The target was a START domain-containing protein of the coenzyme Q-binding COQ10 type, from unclassified Deltaproteobacteria: MPRSVQTFEVFCSPADFQTVVLDVEKFGDFMDEVVSATIDEQTEDTLIASFVTETNIGGMQLKTEYTTKYTIKPGEVTWTLVSSPTLTKNEGRWLIEAGDDDDEAKVTYELELATNMPIPEPMQTLITDQLVKELADSFRNRAEELFG

The starting design was a 64-residue minibinder with three helices: MSPEIEMLIEEIAILKSLLRRVKDPEEKEMVRKYLKKLFKELMKAAKEQGDYEDEEVFIKIMKD

Co-folded model of the target and the binder:
Amino acid sequence: MPRSVQTFEVFCSPADFQTVVLDVEKFGDFMDEVVSATIDEQTEDTLIASFVTETNIGGMQLKTEYTTKYTIKPGEVTWTLVSSPTLTKNEGRWLIEAGDDDDEAKVTYELELATNMPIPEPMQTLITDQLVKELADSFRNRAEELFG
Amino acid sequence: MSPEIEMLIEEIAILKSLLRRVKDPEEKEMVRKYLKKLFKELMKAAKEQGDYEDEEVFIKIMKD
Repeated sequence: MPRSVQTFEVFCSPADFQTVVLDVEKFGDFMDEVVSATIDEQTEDTLIASFVTETNIGGMQLKTEYTTKYTIKPGEVTWTLVSSPTLTKNEGRWLIEAGDDDDEAKVTYELELATNMPIPEPMQTLITDQLVKELADSFRNRAEELFG
Repeated sequence: MSPEIEMLIEEIAILKSLLRRVKDPEEKEMVRKYLKKLFKELMKAAKEQGDYEDEEVFIKIMKD
């Protein structure tokens, strides 16, 4: 299954953008679907976090719970799924590179998701593509709000 | 309610959320066609399992 990818420019330094994507306990401040985000373990180069997200659709609350392990390097954050009752894959990468000057970054966001639900691959691809576009916008807007 | 029906309801909910967010008309139509297929499967499963009282609820879910 191919990963969904978005590349964009952001008006903040690479280090500032990396701070935003690693501040997982603040995700609920700018993403309405995030009900909770908790750091379970943290070292200098790793982060294990647990998330609860919810969406209301037709009066039904669709809840997703998962735990991820992040590997952190300067300009690169990757993750894999630790556990989830419903997700079978959650893998991705932030690649955060210098832009044309010190106050700009070029960011590549990659995501691959799979669930235990029988969703056809073309539909899963659309779901992940749309999510990556929306998350990229959310993080870019948040970073520019904080550092722009 | 059977696991089959519960899973169809969840799939429909996910795809209705996708339909609201996708902007491209061709992608919207692809999602709509698949939703119609899932709704027909839901109605068939409900009727075969004798769960007719939930039919009005399922129709409302599809309209949202």

The site on the target had three parts: a strand region including Thr55, Ile57, Met60 and Leu62, a loop from Met117 to Pro120, and a helix bearing Met123, Leu126, Ile127, Gln130 and Glu134. The binder's first helix lay across all three, while its second met Pro120, Met123 and Leu126. Every structure and binding effect described here was computed, and none was measured in a laboratory.

## Mutant 1: A13I/D54G

Binder Ala13, on the first helix, touched only the target's Ile57, while Asp54, on the third, had no steady contact. The mutant ranked far higher and became the running best.

Ile13 reached target Thr55, Ile57, Met60 and Leu62. Binder Arg20 also gained target Ile57, although Ile9 lost Met60. Gly54 stayed out of contact, so the likelier source of the gain was the branched hydrocarbon of Ile13 covering a greasy patch too broad for alanine.

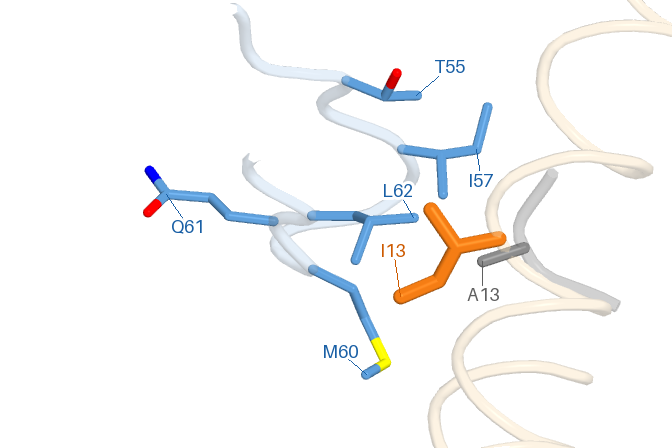
A13I near target Thr55, Ile57, Met60 and Leu62, with the old side chain in gray, the new one in orange and target residues in blue. Only one of the repeated predictions is pictured each time, with dashes for its possible hydrogen bonds; the description keeps to bonds found in a majority of the models.

## Mutant 2: E11D/L18E

On the first helix, Glu11 rested against the target's Met117 and Pro118, and Leu18 against Leu126, Ile127 and Gln130. Predicted affinity was far lower after these swaps.

The binder took a different pose, with Asp11 on target Leu126 and Glu18 on Pro122. Burying a carboxylate against nonpolar residues is costly, which may explain the move.

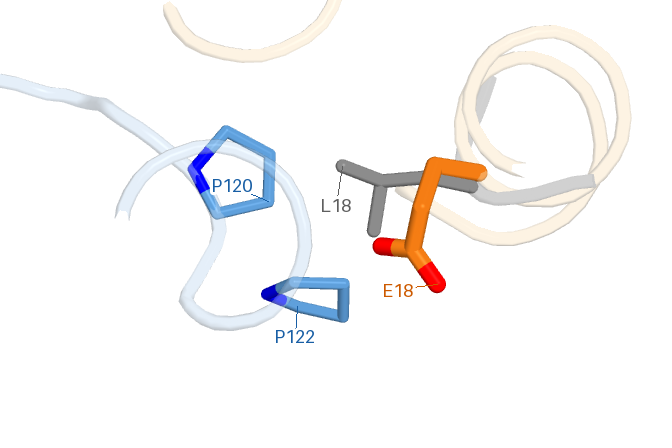
L18E near target Pro120 and Pro122, with the old binder laid onto the new pose.

## Mutant 3: I13Y/R20Q

Binder Ile13 covered the target's strand patch, and Arg20 leaned on its Ile57. This mutant ranked lower than the running best.

Tyr13 touched target Ile57, Gly58 and Met60 but gave up Thr55 and Leu62, while Gln20 made no steady contact. Binder Ile14 also lost target Ile127. The ring may have been too bulky to settle where isoleucine had.

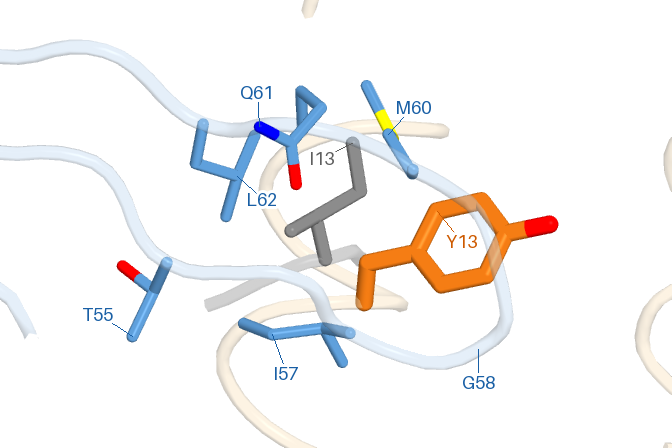
I13Y beside target Thr55, Ile57, Gly58, Met60 and Leu62.

## Mutant 4: E10K/R20L/R21P/E27S

Binder Glu10 touched target Leu62, Arg20 touched Ile57, and Glu27 touched Leu126. Arg21 lay against the target's Gln130 and formed a salt bridge with Glu134. Together the swaps were predicted to weaken binding greatly.

No reliable pose emerged. Proline cannot make that salt bridge and tends to break helices, so it was a natural suspect among the four.

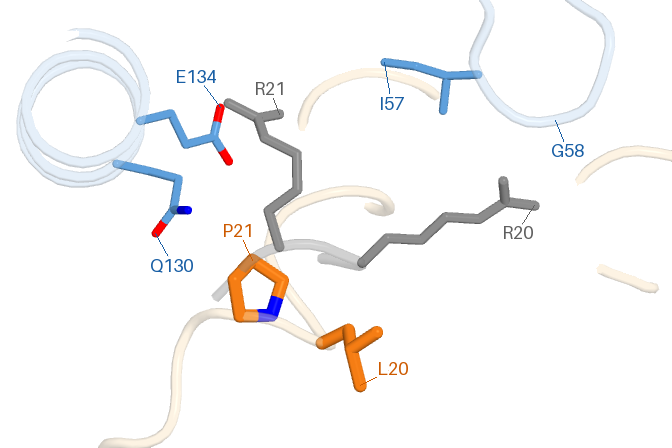
R21P and R20L with target Ile57, Gly58, Gln130 and Glu134.

## Mutant 5: E11K/I14A/R20A/E27Q

Binder Ile14 spanned the site, touching target Leu62, Met117 and Ile127. Glu11 met the target loop, Arg20 met Ile57, and Glu27 met Leu126. The mutant ranked far lower.

Its placement was uncertain. Alanine at 14 probably left a hollow in the middle of the interface, though the other swaps may have contributed.

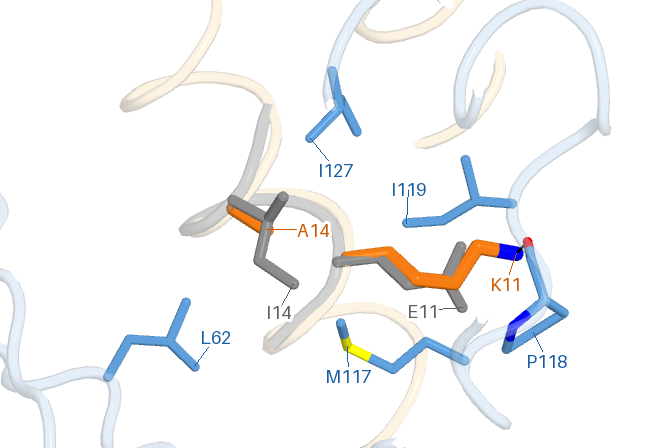
I14A and E11K near target Leu62, Met117, Pro118 and Ile127.

## Mutant 6: E4R/E10D

Early in the first helix, Glu4 had no steady contact and Glu10 touched the target's Leu62. The pair was predicted to be neutral, and the running best stayed.

Arg4 remained clear of the target and Asp10 still reached Leu62, suggesting that these edge positions had some latitude.

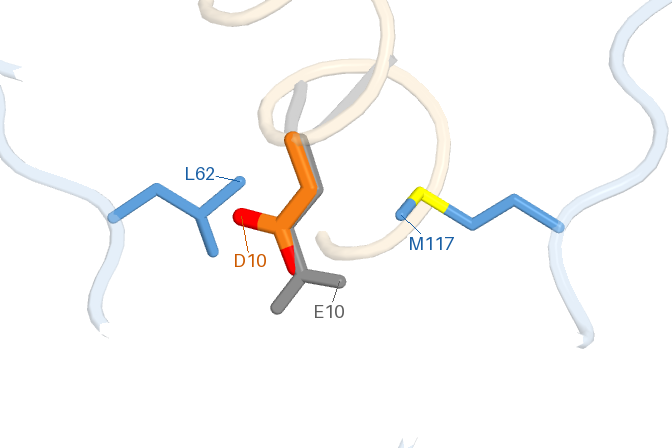
E10D beside target Leu62 and Met117.

## Mutant 7: L18S/Y34S

Binder Leu18 sat on the target helix, and Tyr34, on the second helix, lay against target Pro120 and Met123. Two serines here were predicted to be strongly deleterious.

The complex had no dependable pose. Serine is small and polar, and probably could not replace the nonpolar surface of either residue.

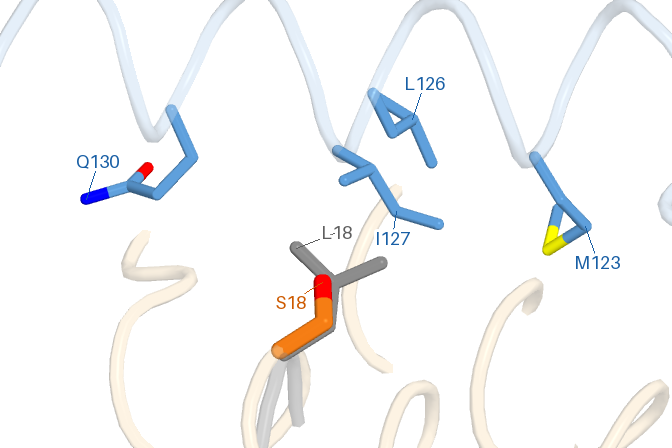
L18S near target Leu126, Ile127 and Gln130, with the mutant laid onto the earlier pose.

## Mutant 8: I13L/Y34R

Binder Ile13 held the target's strand patch, while Tyr34 covered its Pro120 and Met123. Predicted affinity came out far lower.

The binder could not be placed with confidence. Leucine is as greasy as isoleucine but branches differently, and arginine brought a charge to a nonpolar spot. Either could have been responsible.

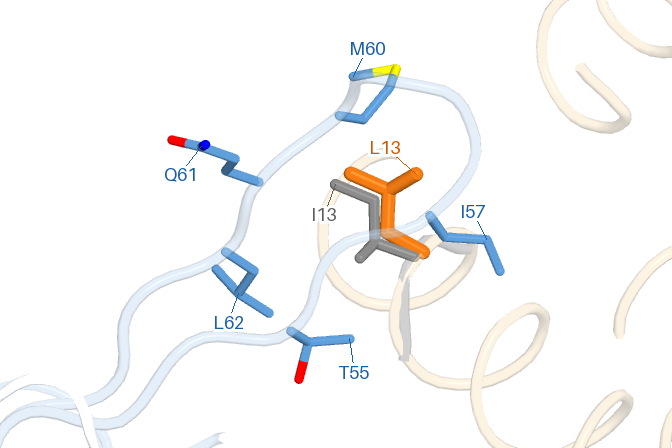
I13L near target Thr55, Ile57, Met60 and Leu62, with the mutant laid onto the earlier pose.

## Mutant 9: M7N/L18Y/R20Y/V31L

Binder Met7 touched target Met117 and Pro118, Leu18 the target helix, Arg20 Ile57, and Val31 Met123. The combination ranked far below the running best.

Asn7 and Tyr20 had no steady contacts, and Leu31 only grazed Met123. Tyr18 kept target Ile127 and Gln130 but lost Leu126. Binder Ile14 and Arg21 also stopped packing against Ile127 and Glu134, respectively, perhaps because the larger ring propped the helices apart.

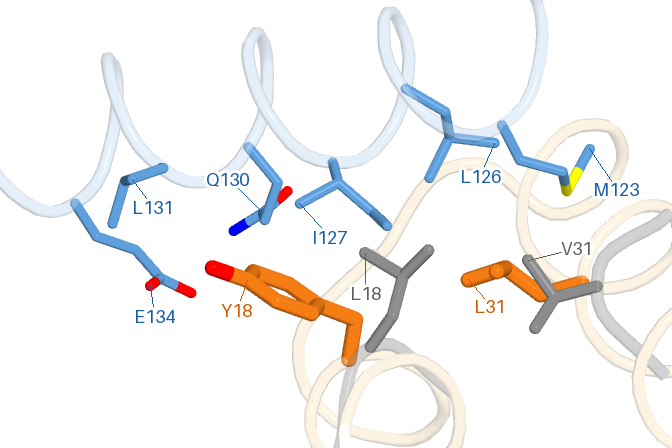
L18Y and V31L with target Met123, Leu126, Ile127 and Gln130.

## Mutant 10: E11M/I61L

Binder Glu11 lay on the target's Met117 and Pro118, and Ile61, on the third helix, touched its Met60. These swaps were predicted to strengthen binding, and both were carried forward.

Met11 kept both loop contacts and added target Ile119, Leu61 stayed on Met60, and binder Ser17 gained target Ile57. Flexible, uncharged methionine plausibly suited this nonpolar loop better than glutamate, although its effect was not isolated.

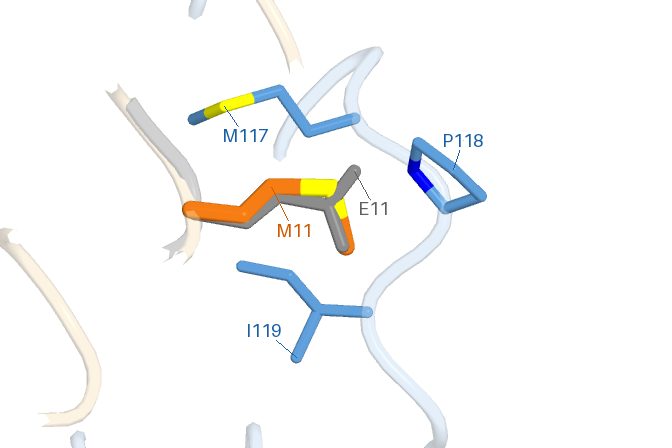
E11M against target Met117, Pro118 and Ile119.

## Mutant 11: I13M/R21I/Y34V/K60Q

Binder Ile13 covered the strand patch, Arg21 paired with target Glu134, and Lys60 brushed Gly58. Tyr34 lay on target Pro120 and Met123 and, in the running best, also hydrogen-bonded to the backbone of Pro118. The mutant ranked far lower.

No trustworthy pose was found. The new side chains could supply neither the salt bridge nor that hydrogen bond, so several losses may have added up.

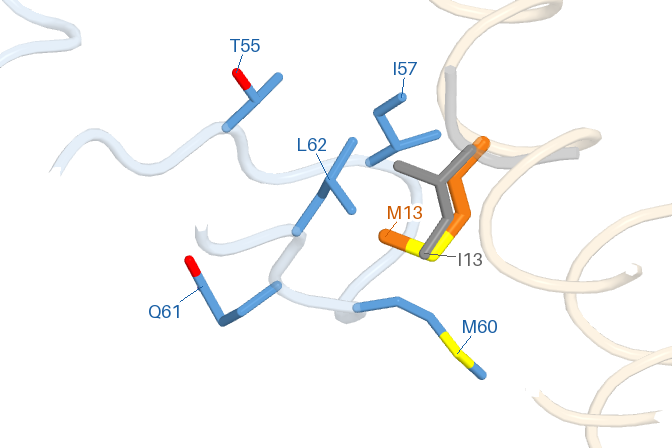
I13M near target Thr55, Ile57, Met60 and Leu62.

## Mutant 12: L15F/Y34V

Binder Leu15 and Tyr34 both touched the target's Met123, with Tyr34 also holding the loop. The swaps were predicted to weaken binding sharply.

The pose was again uncertain. Valine lacks tyrosine's reach and hydroxyl, and phenylalanine may have crowded Met123. Keeping both positions hydrophobic was apparently not enough.

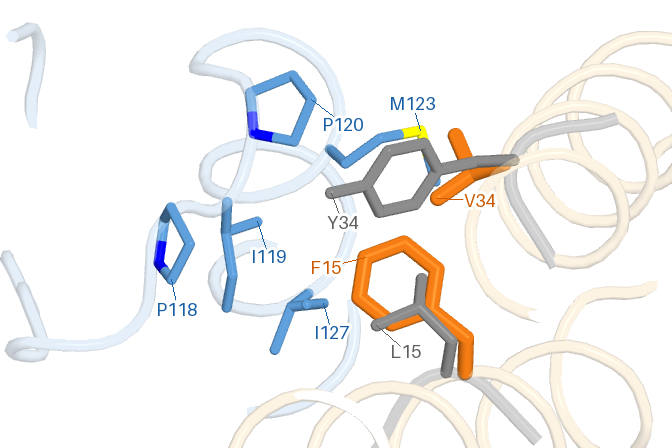
L15F and Y34V near target Pro118, Pro120, Met123 and Ile127.

## Mutant 13: L18N/M30Q

Binder Leu18 met target Leu126, Ile127 and Gln130, and Met30, on the second helix, met Met123 and Leu126. With amides at both positions, predicted affinity was far lower.

The binder had no well-defined placement. Asparagine is close to leucine in size, but its polar end would probably find few partners on this largely greasy surface.

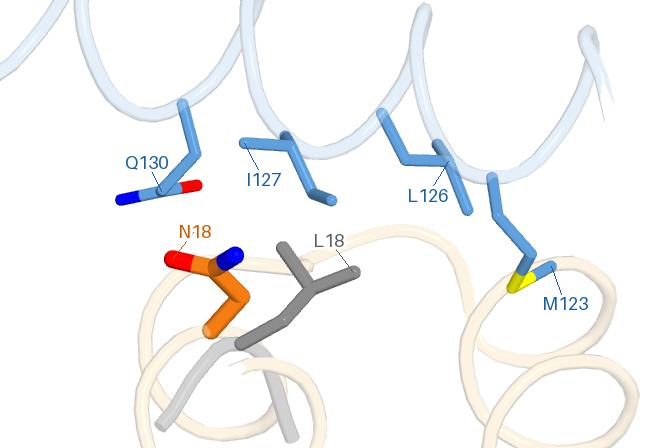
L18N near target Leu126, Ile127 and Gln130, with the mutant laid onto the earlier pose.

## Mutant 14: I13S/R21G

Binder Ile13 gripped the target strands, and Arg21 held Gln130 and Glu134 across the site. This pair ranked far lower.

Ser13 touched only target Ile57, and Gly21 merely grazed Gln130, with no salt bridge. Binder Ile14 lost target Leu62, and Lys16 and Ser17 lost Ile57. New contacts nearer the binder's N-terminus apparently did not make up for shrinking both anchors.

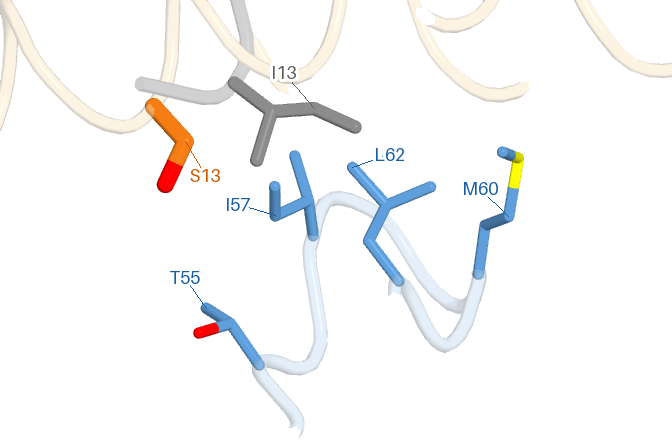
I13S beside target Thr55, Ile57, Met60 and Leu62.

## Mutant 15: M7I/L15D/K60R/L61M

Binder Met7 touched target Met117 and Pro118, and Leu15 touched Met123. On the third helix, Lys60 brushed target Gly58 and Leu61 met Met60. The set was predicted to be deleterious.

Ile7 kept only Pro118, and Asp15 barely reached Met123 and Ile127. Arg60 and Met61 both touched target Met60, but binder Asp64 lost its contact with Ile57 and its hydrogen bond to Gly58's backbone. A charge facing the greasy target helix was one plausible cause.

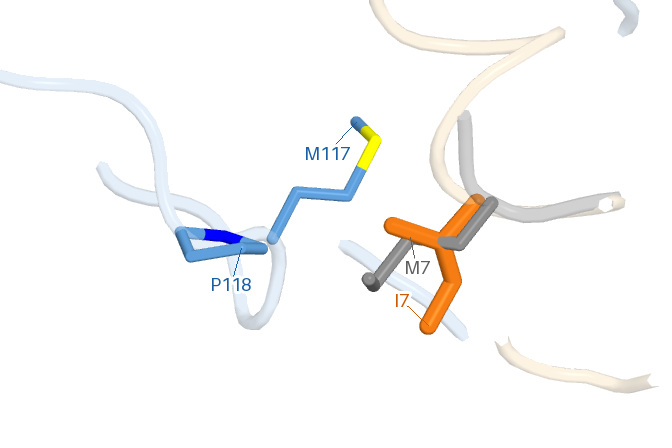
M7I beside target Met117 and Pro118.

## Mutant 16: L18V/K60A

Binder Leu18 lay across target Leu126, Ile127 and Gln130, whereas Lys60 hardly touched Gly58. The mutant ranked far below the running best.

Val18 retained only Ile127, though binder Val31 picked up Leu126. Ala60 grazed Gly58 much as lysine had. That pointed to position 18, where valine was probably too short despite being nonpolar.

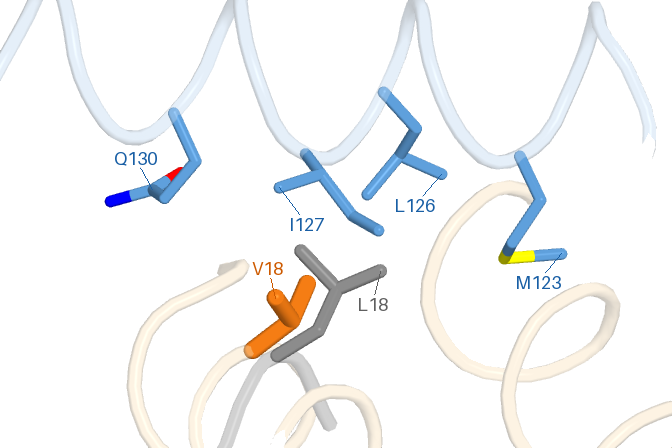
L18V with target Met123, Leu126, Ile127 and Gln130.

## Mutant 17: V22L/M30A/V57I/K60R

Binder Val22, in a loop, skimmed target Gln130, and Met30 touched Met123 and Leu126. On the third helix, Val57 met target Met60 and Lys60 brushed Gly58. Predicted affinity was higher, and all four swaps entered the running best.

Leu22 settled against Gln130, binder Ile57 stayed on target Met60, and Arg60 lay on Gly58 and Met60. Ala30 only grazed Met123, so methionine seemed dispensable there. Fuller packing at the rim may explain the gain, but no single swap could be credited, and K60R had also appeared in a lower-ranked mutant.

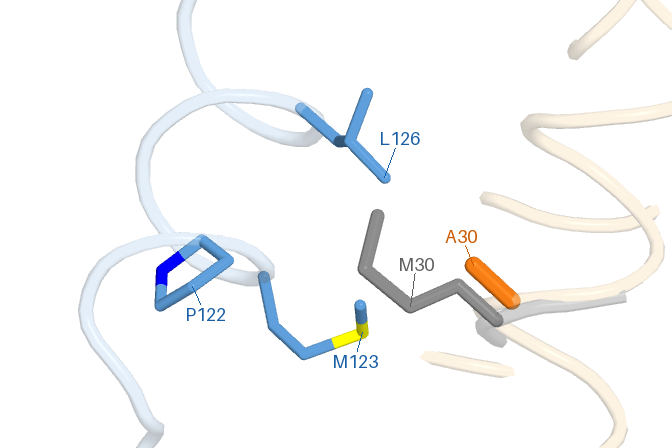
M30A near target Pro122, Met123 and Leu126.

## The resulting design

Mutant 17 was the best overall, ranking far above the start with a confidently predicted interface. It carried E11M/A13I/V22L/M30A/D54G/V57I/K60R/I61L.

Its sequence was: MSPEIEMLIEMIIILKSLLRRLKDPEEKEAVRKYLKKLFKELMKAAKEQGDYEGEEIFIRLMKD

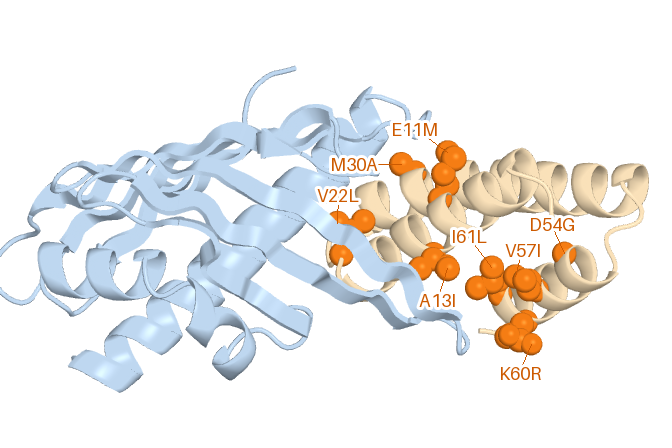
The whole final complex, with the target in pale blue, the binder in pale orange and the side chains that differ from the start as orange spheres.

## What this target wants

The predictions favor a closely fitted, nonpolar face on the binder's first helix: Ile13 on the target's Thr55, Ile57, Met60 and Leu62, Met11 on its Met117 to Ile119 loop, Ile14 spanning the middle, and Leu15 and Leu18 on its helix. Shape appears to matter as well as greasiness, since every mutant that replaced Ile13 or Leu18 ranked lower, even with another hydrophobic residue.

Around that core, they favor keeping binder Arg21 for its salt bridge to target Glu134, Arg20 against target Ile57, and Tyr34 over target Pro120 and Met123. Binder positions 4, 10 and 30 look more forgiving, while Leu22, Ile57 and Arg60 appear to suit the rim.

They argue against charged, polar, undersized or bulky aromatic residues at binder positions 13, 15 and 18, against trimming Ile14 or Tyr34, and against proline or glycine at 21. Because the swaps always came in groups, each of these preferences remains an inference.